# Designing a minibinder for a CoA-binding domain-containing protein

Target, a CoA-binding domain-containing protein: MIERVVRGMRTVAVVGASASPDRPSHQVARYLLDRGVDVVAVNPNLDELFGRPAYPTLLALPGPVDVVDVFRRPEAVPTIAEQAVALGAGALWLQFGVISEEGARIAAEGGLDVVVDRCLKVEHALLR

Starting minibinder: NPPVSEADFDEQLDMMFEMKNLIEAGDYARAKAVMDKFLSKFPDSETIKGVSFKEHQAILQAH

This is the structural model for those sequences.
Amino acid sequence: MIERVVRGMRTVAVVGASASPDRPSHQVARYLLDRGVDVVAVNPNLDELFGRPAYPTLLALPGPVDVVDVFRRPEAVPTIAEQAVALGAGALWLQFGVISEEGARIAAEGGLDVVVDRCLKVEHALLR
Amino acid sequence: NPPVSEADFDEQLDMMFEMKNLIEAGDYARAKAVMDKFLSKFPDSETIKGVSFKEHQAILQAH
Repeated sequence: MIERVVRGMRTVAVVGASASPDRPSHQVARYLLDRGVDVVAVNPNLDELFGRPAYPTLLALPGPVDVVDVFRRPEAVPTIAEQAVALGAGALWLQFGVISEEGARIAAEGGLDVVVDRCLKVEHALLR
Repeated sequence: NPPVSEADFDEQLDMMFEMKNLIEAGDYARAKAVMDKFLSKFPDSETIKGVSFKEHQAILQAH
């Protein structure tokens, strides 16, 4: 599953992306962008990231994405999973340290690939 | 247990990535200090139950 998701990801929405360079969500988003992935920031407190528009929710995105990469507290994940399903995303990716059984269930029942408690940057680097 | 705030969870993620980076650099002493602080400050965190946290614990116990 992880290899399929990583090899197929062309567009990634980073939910909880940060403008602060020392935050993990910023560093992972930067890494993916530098590797040719189309990165879209989702954070209601951002107007832009890396010179590109940021969006307040997944439902505000102009189209579907391959991976929804989540840096949010566990209690927020079920709603994000519902939105990812409604958007038609390919996968829900709960980042390193992010665990939500309910969110994972919602996404899986909606037909998404699901990865939990892994870093997308680390897994991408391992498959090079 | 009270709900985890976004700020508290941001700190948990920052500490998780700090532990990872220190382990990758071979600085096990500083990584252990970060893990001890995490366990002290966030004893009820769901993150502690996860595979990645347990993998870090196992690495640090071996060093």

All structures and outcomes here are computed rather than measured, and real binding may differ.

## Helix 1 and its surroundings

Round 1. On binder helix 1, Glu6 pairs with the target's Arg72 and Arg73, Phe9 lies against those arginines, Pro74 and Val98, and Phe17 meets Pro24, Phe96 and Cys119. What do E6I, F9L and F17A do together?

Prediction: Binding is far weaker than for the starting design, the current lead, and no reliable complex emerges. Losing an acid and both rings probably removes too much attraction.

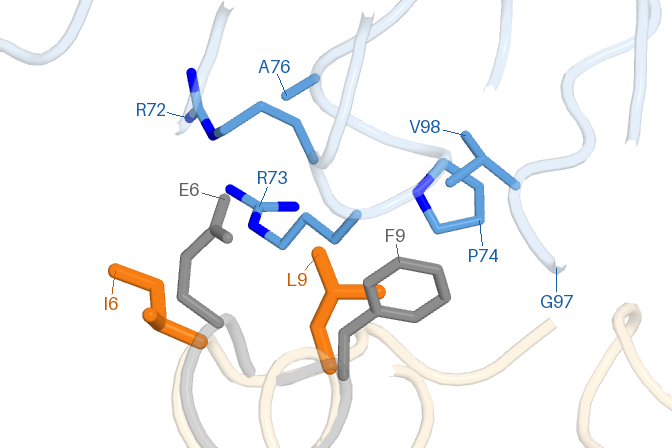
F9L and E6I overlaid on the earlier pose near the target's Arg72, Arg73 and Pro74, with old side chains gray, new ones orange and target residues blue. The close-ups each come from a single predicted structure, whose polar contacts are dashed; the text follows the consensus of the predictions, so the two can differ.

Round 2. The binder's Val4, in the N-terminal loop, grazes the target's Arg73 and Glu75, while Ser52, on helix 3, touches Phe96 and hydrogen-bonds to Asp117. What about V4D and S52Y, combined with F17V?

Prediction: The variant ranks far worse and cannot be placed with confidence. Valine may underfill the Phe17 site, or tyrosine may crowd the target's Asp117.

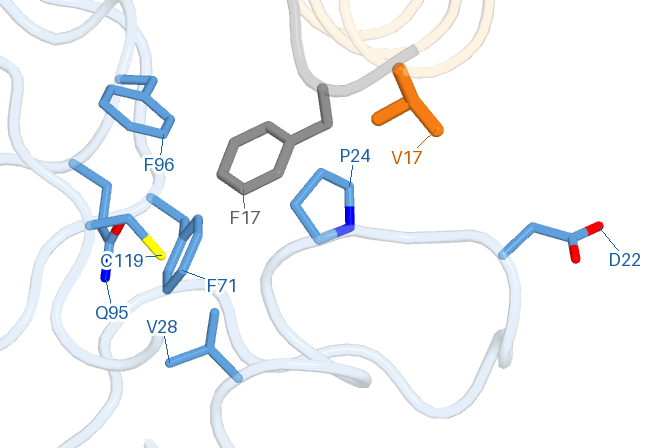
F17V beside the target's Pro24, Phe96 and Cys119.

Round 3. How does E6F fare, replacing the binder acid that pairs with the target's Arg72 and Arg73?

Prediction: It ranks worse. The ring rests against Arg73 but cannot form salt bridges, the likely cost. The binder's Leu13 also loses the target's Gly97 and Val98.

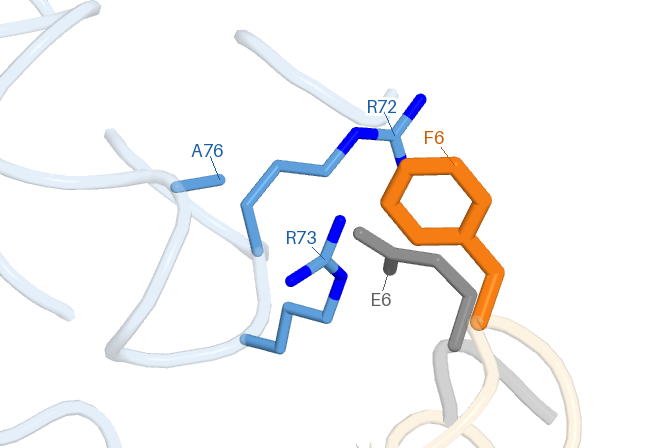
E6F beside the target's Arg72 and Arg73.

## Helix 3 at the target's Asp117 and Arg118

Round 4. What does S52T do to the binder serine that touches the target's Phe96 and bonds with Asp117?

Prediction: Affinity decreases. Threonine adds hydrogen bonds to the target's Arg118 and Asp117 backbone, but the binder's Leu13 loses Val98 and its His56 loses Phe96. That lost packing may outweigh the new bonds.

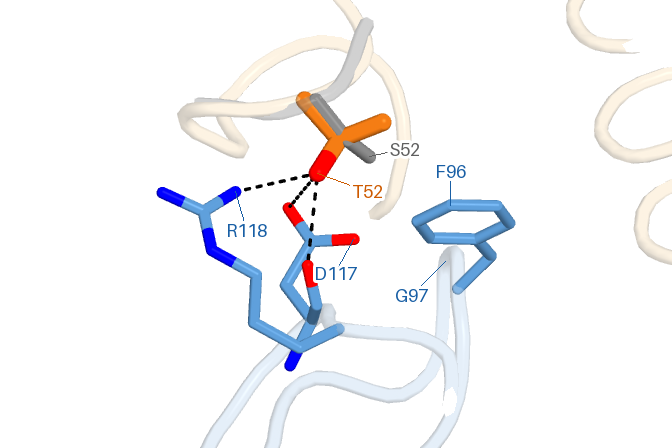
S52T near the target's Phe96, Asp117 and Arg118.

Round 5. The binder's Glu55 forms a salt bridge with the target's Arg118. What follows from E55L?

Prediction: This is a far poorer predicted binder, with no dependable placement. Leucine cannot balance arginine's charge, which suggests that the pairing helps anchor helix 3.

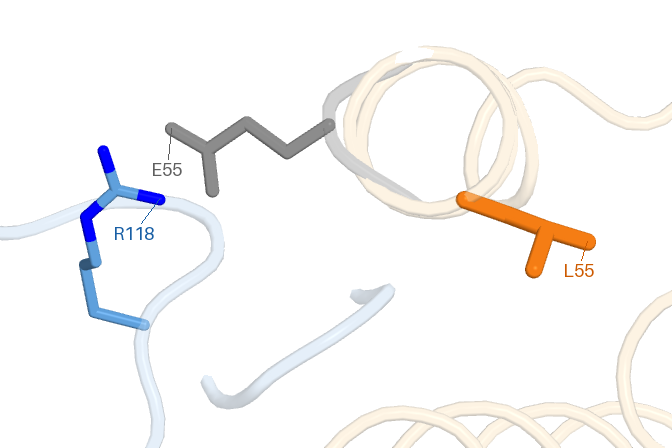
E55L overlaid on the earlier pose beside the target's Arg118.

## The N-terminal loop and helix 1

Round 6. The binder's Val4 brushes the target's Arg73 and Glu75, Lys20 on helix 1 touches Phe96 and Val122, and Ser52 bonds with Asp117. What happens with V4M, K20L and S52T?

Prediction: The design ranks far better and becomes the current lead, carrying all three swaps forward. Met4 meets the target's Pro74 and bonds through its backbone to Glu75. Leu20 keeps only Phe96, and Thr52 holds Phe96 and Asp117.

Along helix 1, the binder's Phe9 gains the target's Phe71, Phe17 gains Val28, and Leu13 trades Gly97 and Val98 for Pro24. The helix may be better seated, though no single swap can claim the credit.

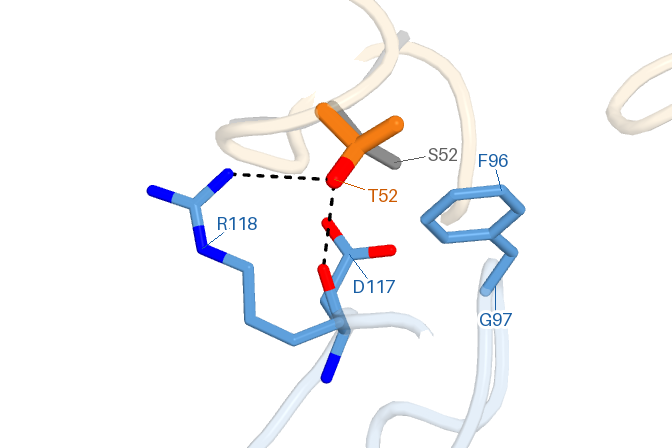
S52T near the target's Phe96, Gly97, Asp117 and Arg118.

Round 7. The binder's Pro3 touches the target's Glu75, Asp14 on helix 1 pairs with Arg23, and the loop residue Glu46 skims Ile99. How do P3I, D14R and E46K compare?

Prediction: Binding is much weaker. Ile3 still meets the target's Glu75 and Lys46 leans on Ile99, but Arg14 only brushes Asp22 and Pro24. Turning the partner of the target's Arg23 positive is a plausible cause.

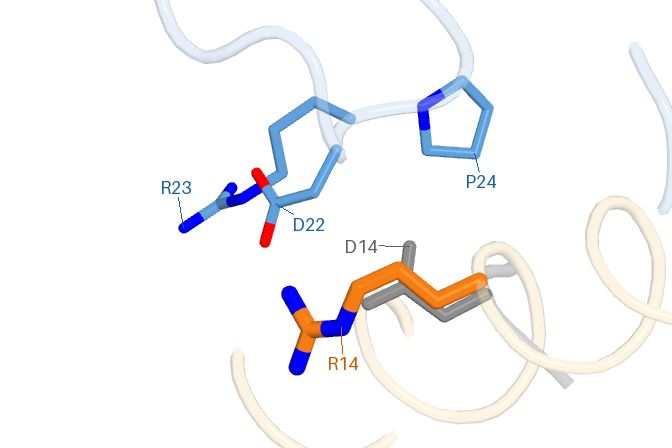
D14R near the target's Asp22, Arg23 and Pro24.

Round 8. What if E6D shortens the binder acid facing the target's Arg72 and Arg73?

Prediction: The ranking is about the same, and Glu6 stays. Aspartate pairs with Arg73 alone, so keeping that charge pair appears to be enough.

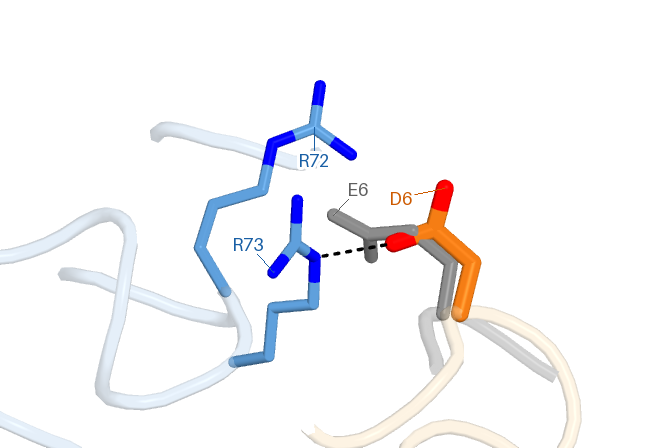
E6D beside the target's Arg72 and Arg73.

Round 9. The binder's Glu6 and Phe9 both meet the target's Arg72 and Arg73, Phe9 also reaches Phe71, Pro74 and Val98, and Leu20 touches Phe96. What comes of E6M, F9K and L20S?

Prediction: Affinity decreases sharply, and the binder's position is uncertain. Removing an acid and adding lysine near the target's arginines probably turns attraction into repulsion.

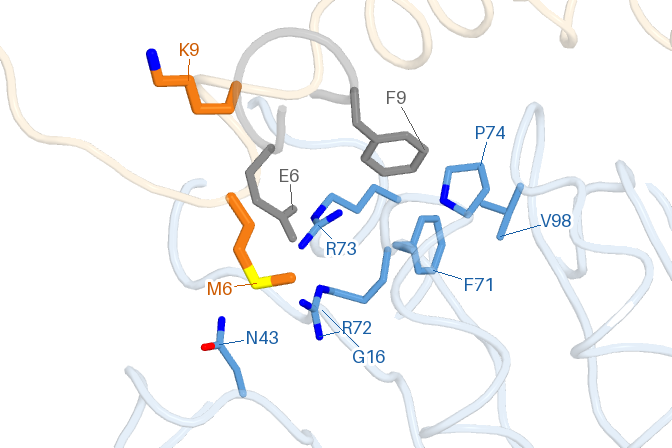
F9K and E6M overlaid on the earlier pose near the target's Phe71, Arg72 and Arg73.

## Around the target's Phe96 and Asp117

Round 10. The binder's Asp10, on helix 1, pairs with the target's Arg23, while Val51 and Thr52 bond through their backbones to Asp117. What is the effect of D10E, V51T and T52S?

Prediction: The variant ranks far worse, with no trustworthy complex to inspect. These swaps are chemically mild, and the contacts offer no clear explanation.

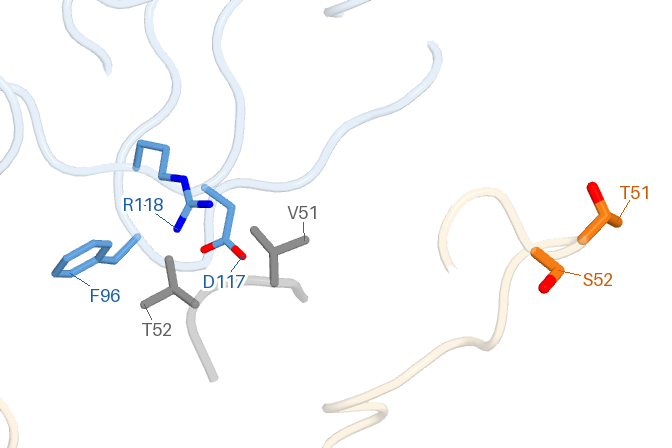
V51T and T52S overlaid on the earlier pose near the target's Phe96, Asp117 and Arg118.

Round 11. The binder's Leu13 touches the target's Pro24 and Phe71, Thr47 in a loop meets Gly97, and Thr52 sits by Phe96 and Asp117. How do L13M, T47V and T52S fare?

Prediction: This design is expected to bind more weakly. Val47 and Ser52 keep their partners, but Met13 loses the target's Phe71, and the binder's Val51 no longer nestles against Asp117. Contacts gained elsewhere apparently do not compensate.

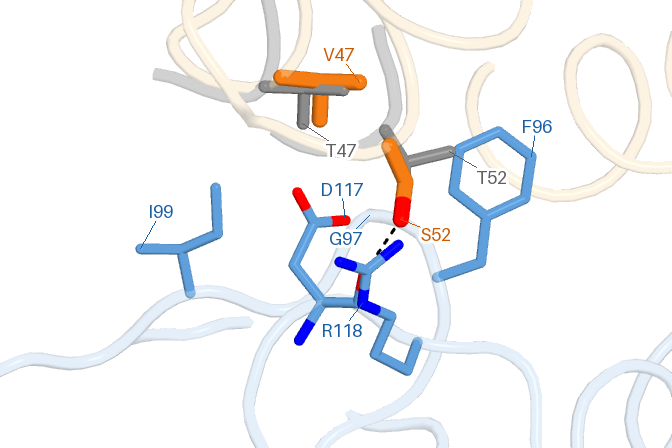
T52S and T47V near the target's Phe96, Gly97 and Asp117.

Round 12. The binder's Leu20 rests against the target's Phe96. What does L20Q change?

Prediction: Binding is stronger, and this becomes the current lead. Gln20 reaches the target's Val122 as well as Phe96, although the binder's Glu6 lets go of Arg72. Glutamine may suit this spot by combining reach with a polar tip that tolerates water.

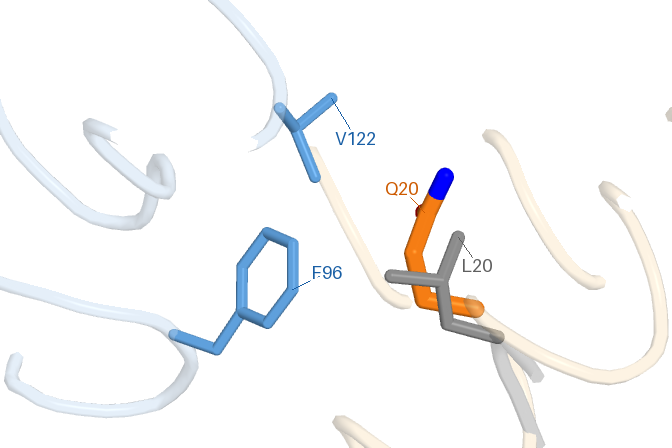
L20Q beside the target's Phe96 and Val122.

Round 13. What does T52S do alone, where the binder's threonine meets the target's Phe96 and Asp117?

Prediction: Affinity is essentially unchanged, and Thr52 stays. Serine keeps both partners. Since threonine ranks worse in the starting design, its extra methyl group seems to offer no advantage of its own.

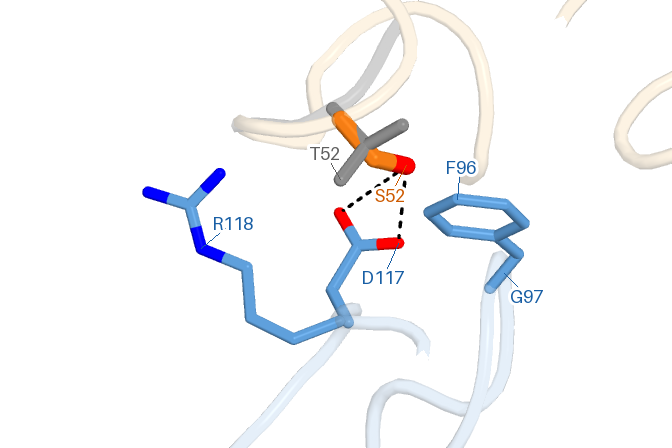
T52S near the target's Phe96, Asp117 and Arg118.

## The aromatic face of helix 1 and its neighbours

Round 14. The binder's Met4 bonds through its backbone to the target's Arg73 and Glu75, Phe17 touches Pro24, Val28, Phe71, Phe96 and Cys119, and Glu55 pairs with Arg118. What about M4K, F17M and E55Y?

Prediction: The result ranks far worse. Lys4 and Tyr55 make no lasting contact, and Met17 keeps only the target's Pro24 and Phe96. Losses at all three sites probably contribute.

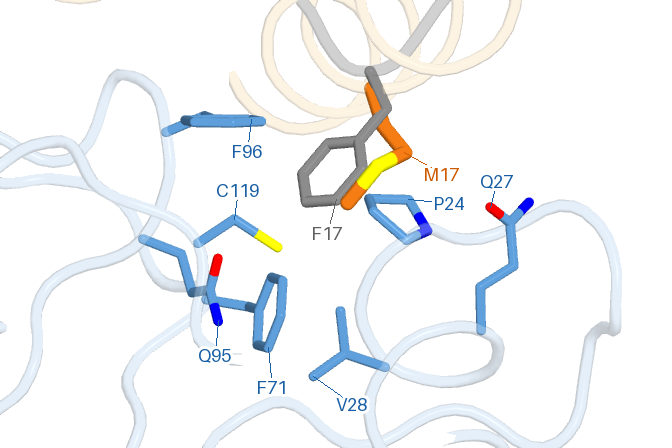
F17M near the target's Pro24, Val28, Phe71 and Phe96.

Round 15. The binder's Phe9 lies against the target's Phe71, Arg72, Arg73 and Val98. How does F9E fare?

Prediction: It is a much poorer predicted binder and finds no convincing position. Despite the nearby arginines, the site seems to need a broad nonpolar surface more than another acid.

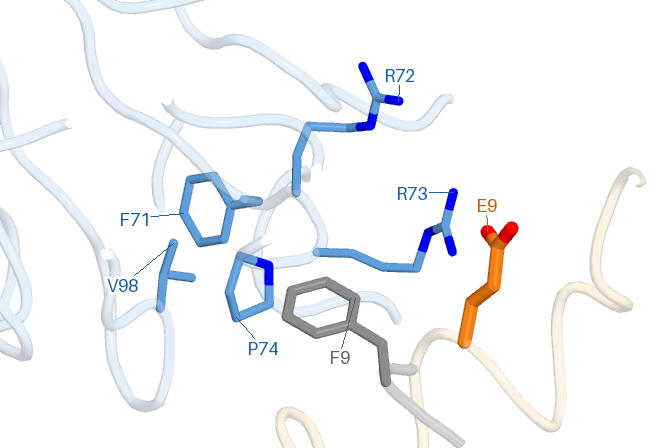
F9E overlaid on the earlier pose near the target's Phe71, Arg72, Arg73 and Val98.

Round 16. The binder's Glu6 pairs with the target's Arg73, Glu55 pairs with Arg118, and Phe17 occupies the patch around Phe96. What do E6K, F17A and E55R produce?

Prediction: Affinity decreases greatly. Lys6 scarcely reaches the target's Arg73, Ala17 retains only Pro24, and Arg55 sits close to the like-charged Arg118. Repulsion and lost packing probably combine.

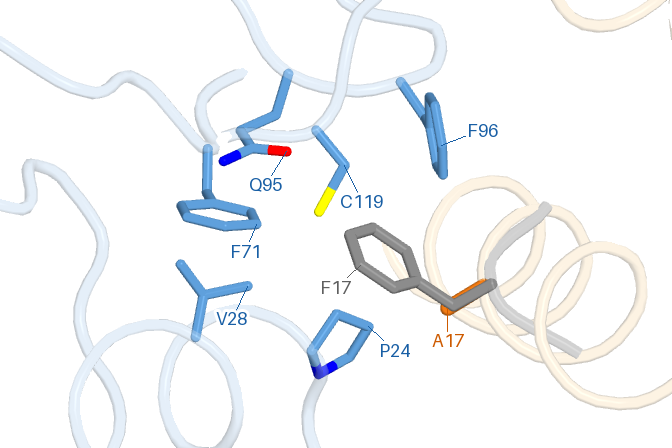
F17A near the target's Pro24, Val28, Phe71 and Phe96.

Round 17. On binder helix 1, Phe17 covers the target's patch that includes Val28, Gln20 touches Phe96 and Val122, and Glu24 grazes Val122. What happens with F17Y, Q20N and E24P?

Prediction: Binding is far weaker. Tyr17 gains a hydrogen bond to the target's Gln95 but loses Val28, and neither Asn20 nor the binder's new Pro24 holds Val122. Proline may also disrupt the helix, so tyrosine's own effect is unclear.

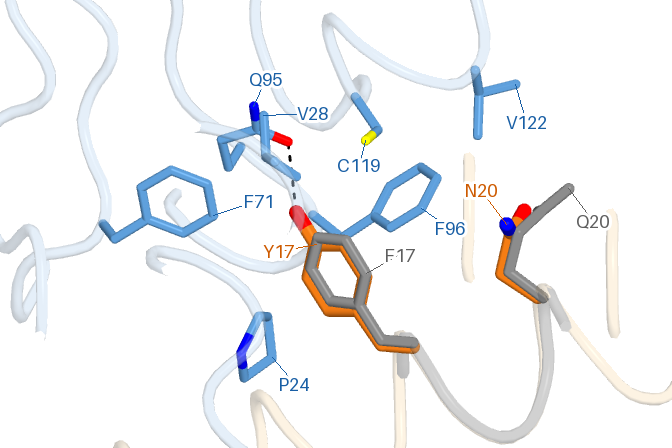
F17Y and Q20N near the target's Val28, Gln95, Phe96 and Val122.

Round 18. What does Q20E do where the binder's glutamine meets the target's Phe96 and Val122?

Prediction: It ranks about level, and Gln20 stays. Glutamate keeps both contacts, suggesting that shape matters more here than the choice of amide or acid.

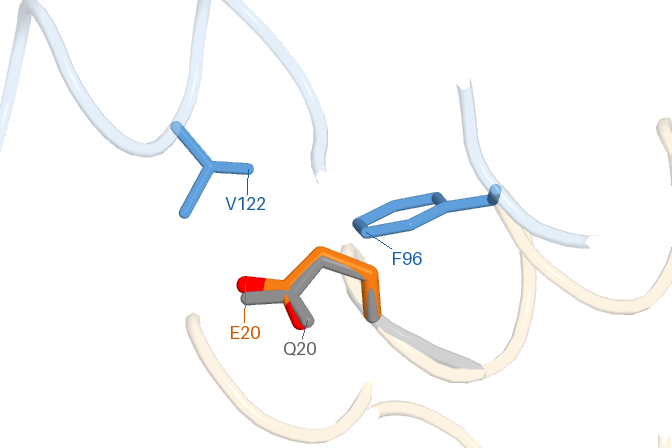
Q20E beside the target's Phe96 and Val122.

## What this target wants

The best design comes from round 12. It differs from the start by V4M, K20Q and S52T, ranks far better, and has a confidently predicted interface.

Final minibinder: NPPMSEADFDEQLDMMFEMQNLIEAGDYARAKAVMDKFLSKFPDSETIKGVTFKEHQAILQAH

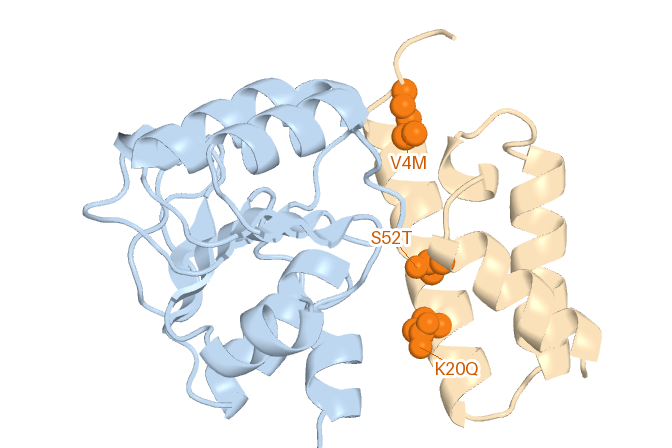
The final complex, with the target pale blue, the binder pale orange and side chains that differ from the start as orange spheres.

The predictions favor a nonpolar face on binder helix 1, with Phe9, Leu13, Met16 and Phe17 covering the target's Pro24, Val28, Phe71, Phe96 and Val98. Phenylalanine is the best-supported choice at positions 9 and 17, although 17 is only ever changed alongside other residues. At binder position 20, glutamine or glutamate is favored for spanning the target's Phe96 and Val122.

Around this core, the predictions favor binder acids facing target arginines: glutamate or aspartate at 6 for Arg73, Asp10 and Asp14 for Arg23, and Glu55 for Arg118. The binder's Val51 and a small hydroxyl residue at 52 hold the target's Asp117, while Met4 contributes backbone bonds to Arg73 and Glu75.

The predictions argue against making those acids nonpolar or positive, shrinking either phenylalanine, or placing a charge at binder position 9. An added hydrogen bond is no guarantee of a better design when packing is lost with it.